Designing a minibinder against bacterial nitrogenase

The target was a protein chain, possibly a single domain, from bacterial nitrogenase, the enzyme that reduces atmospheric nitrogen to ammonia.

Target sequence: MKKIAVYGKAGIGKSTTSSNLSAALSHMGEKVMQIGCDPKRDSIATLCGRLMPTIMDQVRKFDVVDEKILSEVIFEGYNGILGCESGGPKPGTGCAGKGVNLALQLLDKFKVLERYGITFALFDVLGDVVCGGFAQPMRAGFAREIYLVTCGELLSIYQTNNIAKAVVKVNSLGVDVGVAGLINNMRGVAHEEDIVEAFAEVLGVPVIQHIPRSKLVQQAEFKGQTVIQTFPDSDQAEVYRSLARKILANDKVYIPTPTDMAHLKELVAKLDKKSA

Starting binder, 93 residues: ESPYAARRRAVEAAPDIPPYDLVRALFDALFDLLFQIMEGKIDPDLLEYARAALRRLQAARRSHPEEADRALVRFLGSPESTRRFLAVAERIQ

Folding the sequences together gives this model.
């Protein structure tokens, strides 16, 4: 069984990337489960065709954590892909990672991955808050192979660098975890591929895939679907299949070397000037 | 009162906490502590919570060593990861 975590800040296209990757992996014969590790409930929406209830909400609603809760929190979507949404506490009532902790406890307690014959588990994790709860997918027994979704915008690079710092911190606790690579979900920034490649070089990790901007992503989302499902013969679908092949074949991770803001700003500014 | 003070009291008061839950509590506390050190802002209640979780785990390791070791290996993935984690945790005492 292969397990990965995909981290990214809200709005970077993390869940779009994760869901298209899951769909592509499923077509390659993997029994995929996607675990939304996010206070929001939008990780598996394009796999299931709608927003699904979260584990936090259903446990609170039924006040039960026994095996019967599984039918209320695990959903089947496109091509037999299984999914769940961790959710989070009410705003202002605790660390946003509580839903992640609860989701992982349920997966472990009820042996969900083994129970459903999962061959590929994808943890789709919000990178906005770095408290102990969001680190839980990184520990041994879950995902040691971390992919970071970024783009060529300075603030996205800064946030991705902060997630890399979190990976280093978790590794320093004795956990066997590392960054397998960056996924460049492009926004159309000038020299964007060069910027993200230069950042990857600073971190000491590869860029696994440059994903071009495509209107097909939004068109598929209006249908509640992935690009893989809606536009299977498109160039964009092939990009996601290429990403899936690379990740499925990969077992290498790196301890990244994150840097300071001044260095990142200088790096981006230098490459942005090349347009002259 | 910080949320860590409440968590500390819960860990200290509960008579039977499964070793796996003690490992998780300690991991969460140490992770938060590392990020507070990075920010230059250490909450004393977090440190005391981490120490309380460590004390309870060490007590479990003395009284039920096989169950505690299984919980550590299950959470961390290997005996080597367990040794590394405990070495880091010891530094908060």
């Amino acid at each position: 069984m292969k397990k990965i975590a995909v981290y990214g800040k809200a709005g970077i296209g993390k869940s779009t990337t994760s869901s298209n990757l899951s769909a592509a992996l499923s077509h390659m014969g993997e029994k995929v489960m996607q675990i939304g590790c996010d206070p929001k409930r939008d990780s598996i929406a394009t796999l299931c065709g709608r927003l699904m209830p979260t584990i936090m909400d259903q446990v609170r609603k039924f006040d039960v954590v026994d095996e019967k809760i599984l039918s209320e929190v695990i959903f089947e979507g496109y091509n037999g892909i299984l999914g769940c949404e961790s959710g989070g506490p009410k705003p202002g009532t605790g660390c946003a990672g509580k839903g992640v902790n609860l989701a992982l406890q349920l997966l472990d307690k009820f042996k969900v991955l083994e129970r459903y014959g999962i061959t590929f588990a994808l943890f789709d994790v919000l990178g906005d808050v770095v408290c102990g709860g969001f680190a839980q997918p990184m520990r041994a027994g879950f995902a040691r192979e971390i992919y970071l979704v970024t783009c060529g915008e300075l603030l996205s690079i800064y946030q991705t660098n902060n997630i890399a710092k979190a990976v280093v911190k978790v590794n320093s606790l004795g956990v066997d975890v590392g960054v397998a690579g960056l996924i460049n979900n492009m926004r159309g920034v000038a020299h964007e591929e060069d910027i993200v490649e230069a950042f990857a070089e600073v971190l000491g990790v590869p860029v696994i895939q440059h994903i071009p901007r495509s209107k097909l992503v939004q068109q598929a989302e209006f249908k509640g679907q992935t690009v893989i499902q809606t536009f299977p013969d498109s160039d964009q679908a092939e990009v996601y299949r290429s990403l899936a092949r690379k990740i499925l074949a990969n077992d290498k991770v790196y301890i990244p070397t994150p840097t300071d803001m001044a260095h990142l700003k200088e790096l981006v500014a230098k490459l942005d000037k090349k347009s002259a | 009162e910080s949320p860590y003070a409440a968590r500390r009291r819960a860990v200290e008061a509960a008579p039977d906490i499964p070793p796996y839950d003690l490992v998780r509590a300690l991991f969460d506390a140490l992770f938060d502590l590392l990020f507070q050190i990075m920010e230059g802002k250490i909450d004393p209640d977090l440190l005391e919570y981490a120490r309380a979780a460590l004390r309870r785990l060490q007590a479990a390791r003395r009284s039920h060593p096989e169950e505690a070791d299984r919980a550590l290996v299950r959470f961390l993935g290997s005996p080597e990861s367990t040794r590394r984690f405990l070495a880091v945790a010891e530094r908060i005492q």

The site on the target included a helical stretch from Lys165 to Leu173, the following loop from Gly174 to Asp176, and a neighboring surface around Gln136, Arg139 and Ala140. All structures and effects described here were computed predictions, unverified by experiment. Each variant was made from the best design so far, called the template, and compared with it.

The first variant combined R24E and I37E, and the predicted consequence was greatly strengthened binding. Both positions lay in binder helix 2. Arg24 had placed a positive charge near target Arg139, whereas Glu24 formed a salt bridge with it and a hydrogen bond to target Gln105. Binder Phe75 also gained a backbone hydrogen bond to target Ala140. Position 37 made no lasting contact before or after, so turning repulsion into attraction was a plausible explanation, although the mutations were not tested separately. Both were carried forward.

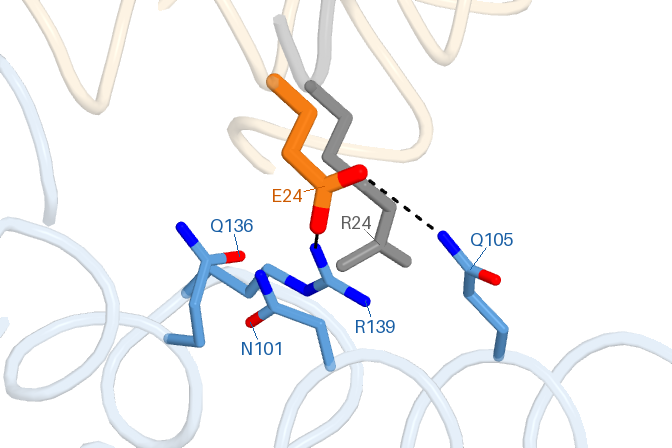
R24E, with the old side chain in gray, the new one in orange, and target Asn101, Gln105, Gln136 and Arg139 in blue. Dashes in these pictures mark polar contacts in a single prediction; the description keeps to bonds found in a majority of the models.

Modelled binding after F35E improved. In helix 2, Phe35 had rested against target Val129, Ala166 and Lys169, and Glu35 exchanged this packing for a salt bridge to Lys169. Nearby, binder Phe27 and Phe31 left target Ala135 and gained contact with Val170 and Lys169, respectively, while binder Glu24 replaced Asp28 as a hydrogen-bond partner of target Gln136. Charge pairing apparently suited this position better than an aromatic ring. This variant became the template.

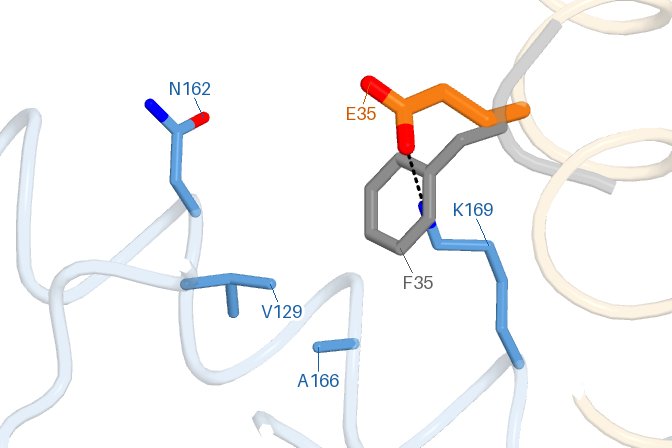
F35E with target Val129, Asn162, Ala166 and Lys169.

Carrying S81R, the binder was predicted to bind far less readily. Ser81, in helix 5, had hydrogen-bonded to the backbone of target Gly174. Arg81 lay along the same target loop, bonding to the Val175 backbone and forming a salt bridge with Asp176. However, binder Arg84 lost its hydrogen bonds to the backbones of target Asn171 and Gly174, and binder Glu24 lost its bond to Gln136. The long side chain seemed to cost more in existing contacts than it supplied in new ones. The template kept Ser81.

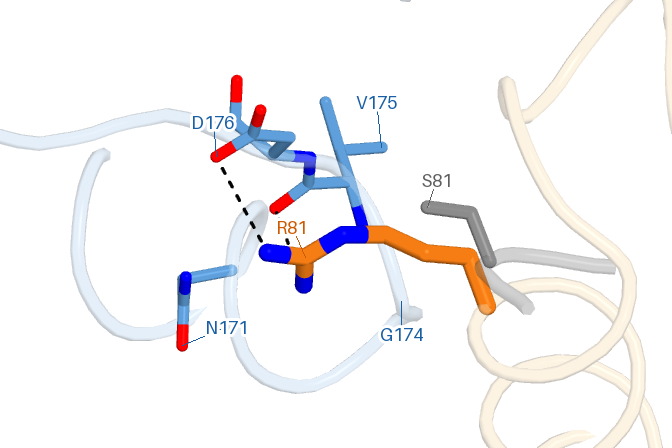
S81R with target Asn171, Gly174, Val175 and Asp176.

Relative to the template, V88M seemed to leave predicted complex formation about the same. Val88, in helix 5, had only grazed target Ser172 and Leu173. The longer methionine settled against Ser172, and binder Met38 gained contact with target Lys165. This extra packing brought no evident advantage, and the mutation was not retained.

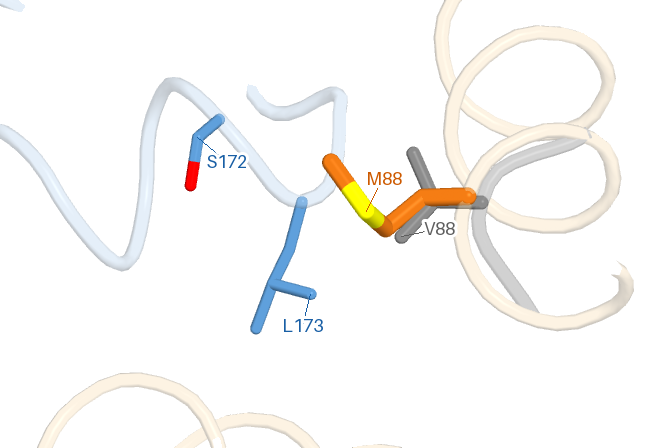
V88M with target Ser172 and Leu173.

Together, F75Y and S81T were expected to leave the binder about as potent at binding as the template. In helix 4, Tyr75 preserved the packing against target Arg139 and added a backbone hydrogen bond with it. Thr81 touched target Val175 in place of the serine's bond to Gly174, and binder Arg84 lost its bond to target Asn171. Gains and losses may have offset each other, and neither mutation was kept.

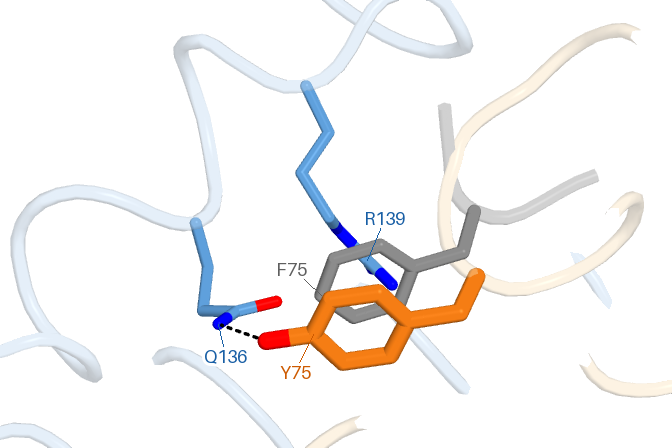
F75Y with target Gln136 and Arg139.

For predicted binding, E39D was essentially neutral. Neither glutamate nor the shorter aspartate at this helix 2 position made a persistent contact with the target, and the charge was conserved. The template was unchanged.

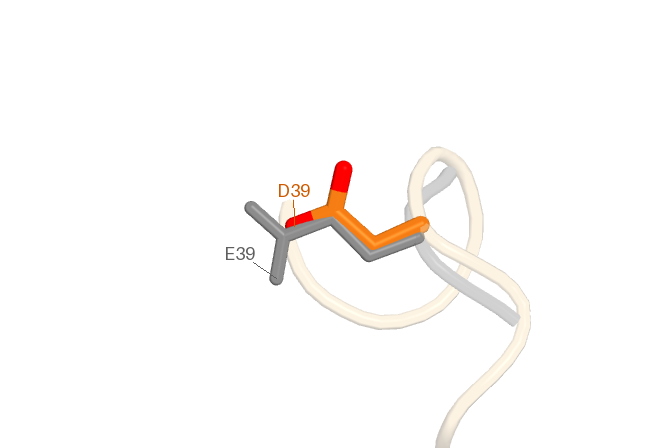
E39D, with no target residue near enough to be drawn.

The computed consequence of F75L with S81N was roughly preserved binding. Leu75 still lay against target Arg139, with a backbone hydrogen bond to Ala140. Asn81 packed against target Gly174 and Val175 and bonded to the Asp176 backbone. Binder Phe27 traded target Val175 for Arg139, while binder Glu24 and Arg74 lost their links to Gln136 and Asp108, respectively. A compact polar residue at position 81 again appeared tolerable, at least in combination, but the pair was not adopted.

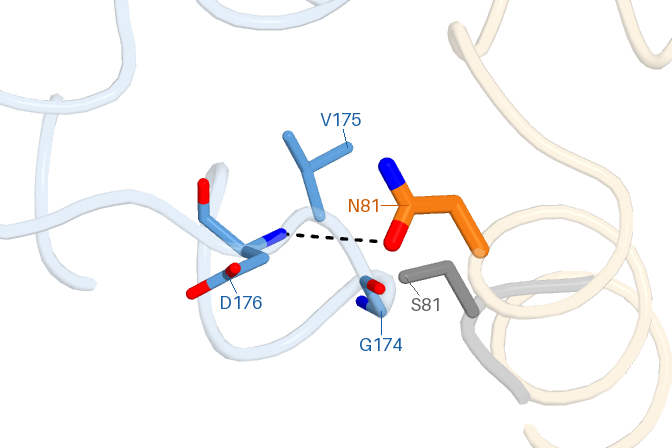
S81N with target Gly174, Val175 and Asp176.

Predicted binding after D28H and S81L fell sharply. Asp28, in helix 2, had only brushed target Gly132, while Ser81 had bonded to target Gly174. The variant could not be placed reliably on the target, so no new contacts could explain the result. Removing a negative charge and a hydrogen-bonding hydroxyl might each have contributed. Both mutations were discarded.

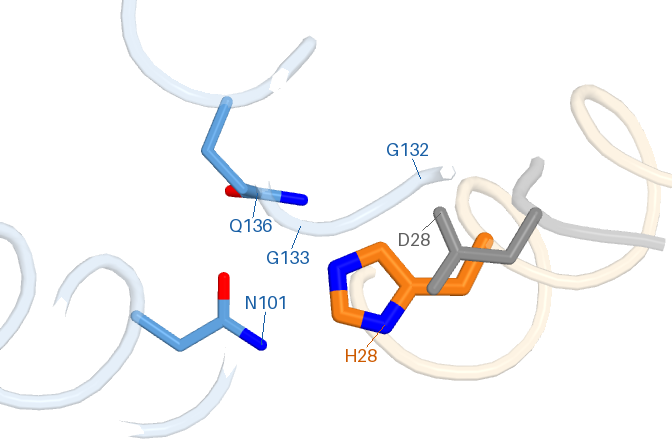
D28H with target Asn101, Gly132, Gly133 and Gln136.

With F75M and L76R in helix 4, the binder was expected to bind much less readily. Met75 lost the phenylalanine's contact with target Arg139. Leu76 had lightly touched target Ala140 and Val175, whereas Arg76 hydrogen-bonded to the backbone of target Leu173. The binder shifted as a whole: its Asp28 and Phe31 reached target Arg139, but its Phe27 left Val170 and its Phe31 left Ala166. Either mutation could have unsettled the hydrophobic packing, and neither was retained.

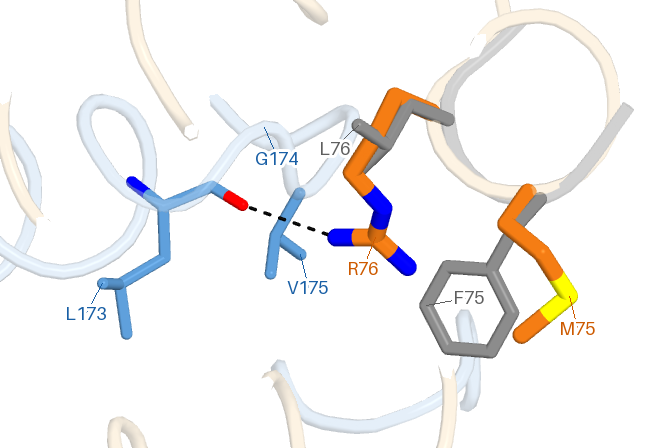
L76R and F75M, with the old binder laid onto the new pose beside target Leu173, Gly174 and Val175.

Relative to the template, M38E with L76F seemed to favor complex formation in the model. Met38, in helix 2, had leaned against target Lys169, whereas Glu38 formed salt bridges with both Lys165 and Lys169. Phe76 packed against target Val175, which the leucine had scarcely reached. Binder Asp28 also gained a salt bridge to target Arg139. Better charge pairing and fuller nonpolar contact could both have helped, though their shares were not separated. This variant became the template.

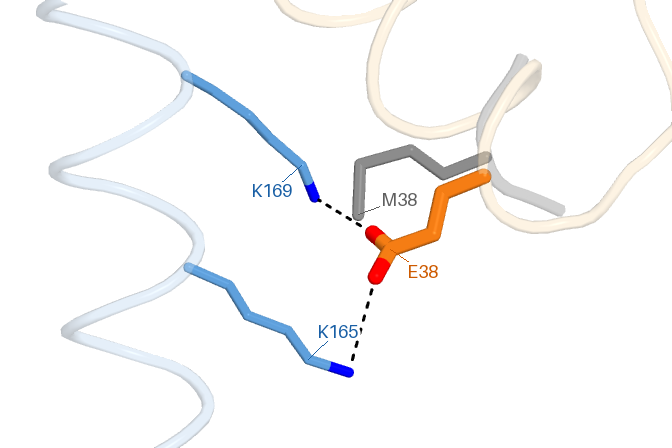
M38E with target Lys165 and Lys169.

G77N and F85M together were predicted to render the binder far less potent at binding. Loop position 77 went from a glancing contact with target Ala140 to one with Gly141, and Met85, in helix 5, lay against target Leu173 as Phe85 had. Binder Phe76 and Ser81 gained packing against target Gly174, but Arg84 lost its hydrogen bond there. These modest changes did not fully explain so large a decline, and the loss of glycine's backbone freedom or of the aromatic ring may have mattered. The template stood.

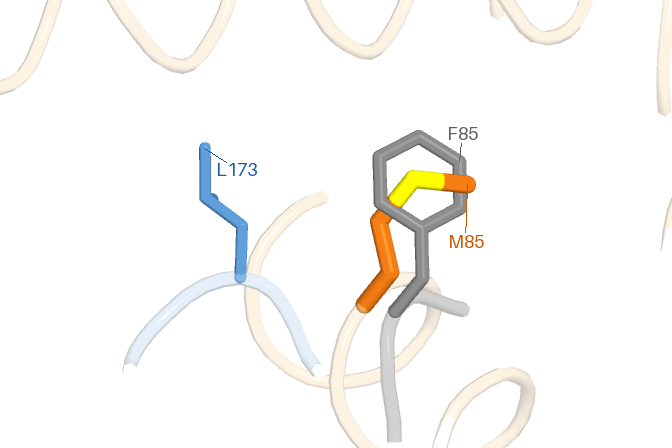
F85M with target Leu173.

For modelled binding, S81K with V88I was strongly detrimental. Lys81 replaced the serine's bond to target Gly174 with a salt bridge to Asp176, but it also approached the like charge of target Arg144. Ile88 made fuller contact with target Leu173 than valine had. Binder Arg84 lost both its packing and its hydrogen bond at Gly174. The resemblance to S81R suggested that a long cation at position 81 disturbed Arg84, although the lysine was not tested alone. Neither mutation was kept.

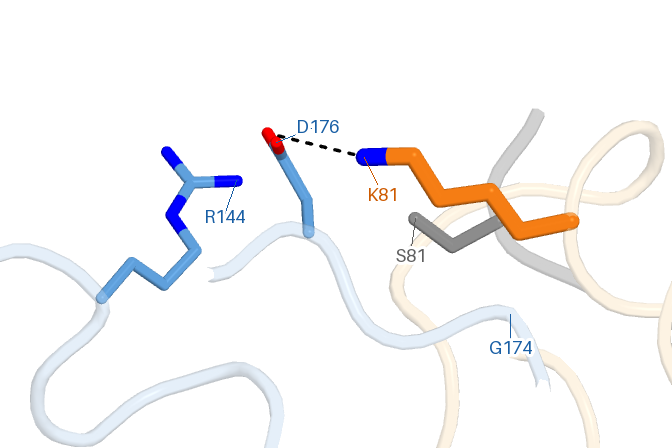
S81K with target Arg144, Gly174 and Asp176.

The predicted consequence of F31W and L34K, both in helix 2, was greatly weakened binding. Trp31 kept the contacts with target Ala166, Lys169 and Val170 and added Ala135 and Leu173. Lys34, like the leucine, lay against target Lys169 and Leu173. However, binder Phe27, Asp28 and Leu30 lost their contacts with target Val170, Arg139 and Leu173, respectively. The larger ring may have displaced its neighbors, and lysine may have been ill suited to a partly nonpolar, partly positive surface. The variant was set aside.

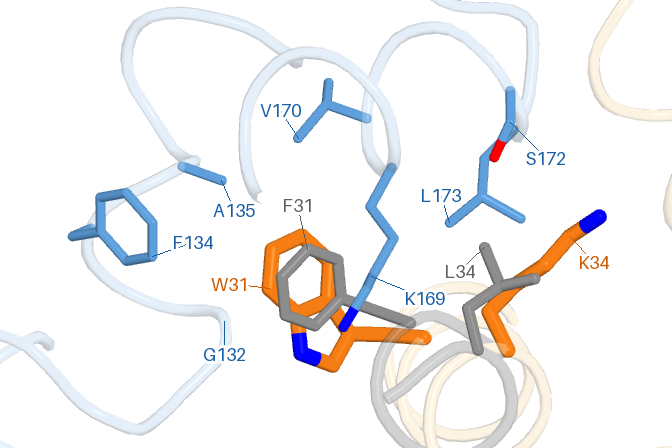
F31W and L34K with target residues including Ala135, Lys169, Val170 and Leu173.

Computed binding after F31M and F76I was reduced. Met31 kept contact with target Lys169 and Val170 but exchanged Ala166 for Leu173, while Ile76 only skimmed target Ala140 and Val175. Binder Glu35 lost its packing against Lys169, and binder Arg84 its bond to Asn171. One or both phenylalanines probably fitted the surface better than their replacements, and the template kept both.

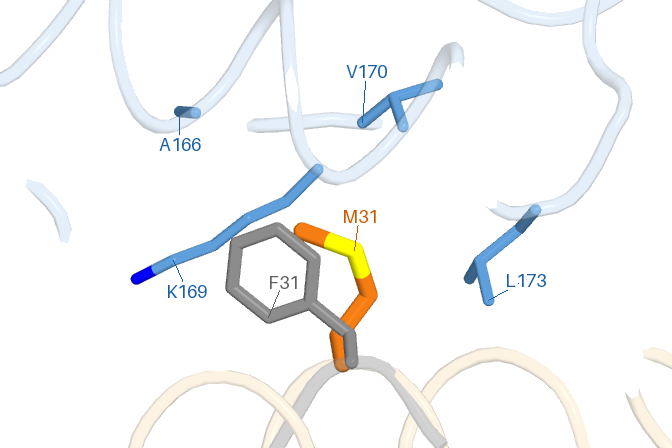
F31M with target Ala166, Lys169, Val170 and Leu173.

The best design overall carried R24E, F35E, I37E, M38E and L76F. It was predicted to bind far better than the starting design, and its interface was modelled with confidence.

Final sequence: ESPYAARRRAVEAAPDIPPYDLVEALFDALFDLLEQEEEGKIDPDLLEYARAALRRLQAARRSHPEEADRALVRFFGSPESTRRFLAVAERIQ

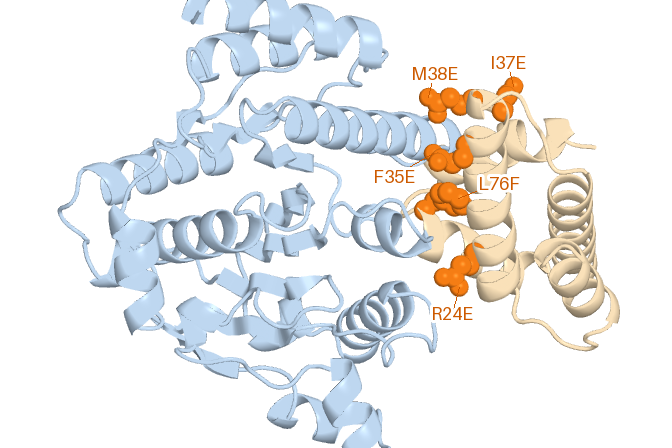
The final complex, with the target in pale blue, the binder in pale orange, and side chains that differ from the start as orange spheres.

The predictions favored a hydrophobic center flanked by acidic side chains. Binder Glu24 and Asp28 paired with target Arg139, and binder Glu35 and Glu38 with the target's Lys165 and Lys169 patch. Phenylalanines at binder positions 27, 31, 76 and 85 and leucines at 30 and 34 covered the target surface formed by Ala166, Val170, Leu173 and Val175. Binder Phe75 rested on target Arg139, and binder Arg74 paired with target Asp108. At the target backbone around Asn171 and Gly174, the predictions favored hydrogen bonds from binder Arg84, with a small polar residue at position 81. They disfavored arginine at 81 and, on the less certain evidence of paired mutations, lysine or leucine there, positive charge at 24, 34 or 76, and replacement of Asp28, Phe31, Gly77 or Phe85. An added contact was often no advantage when it came at the expense of those made by neighboring residues.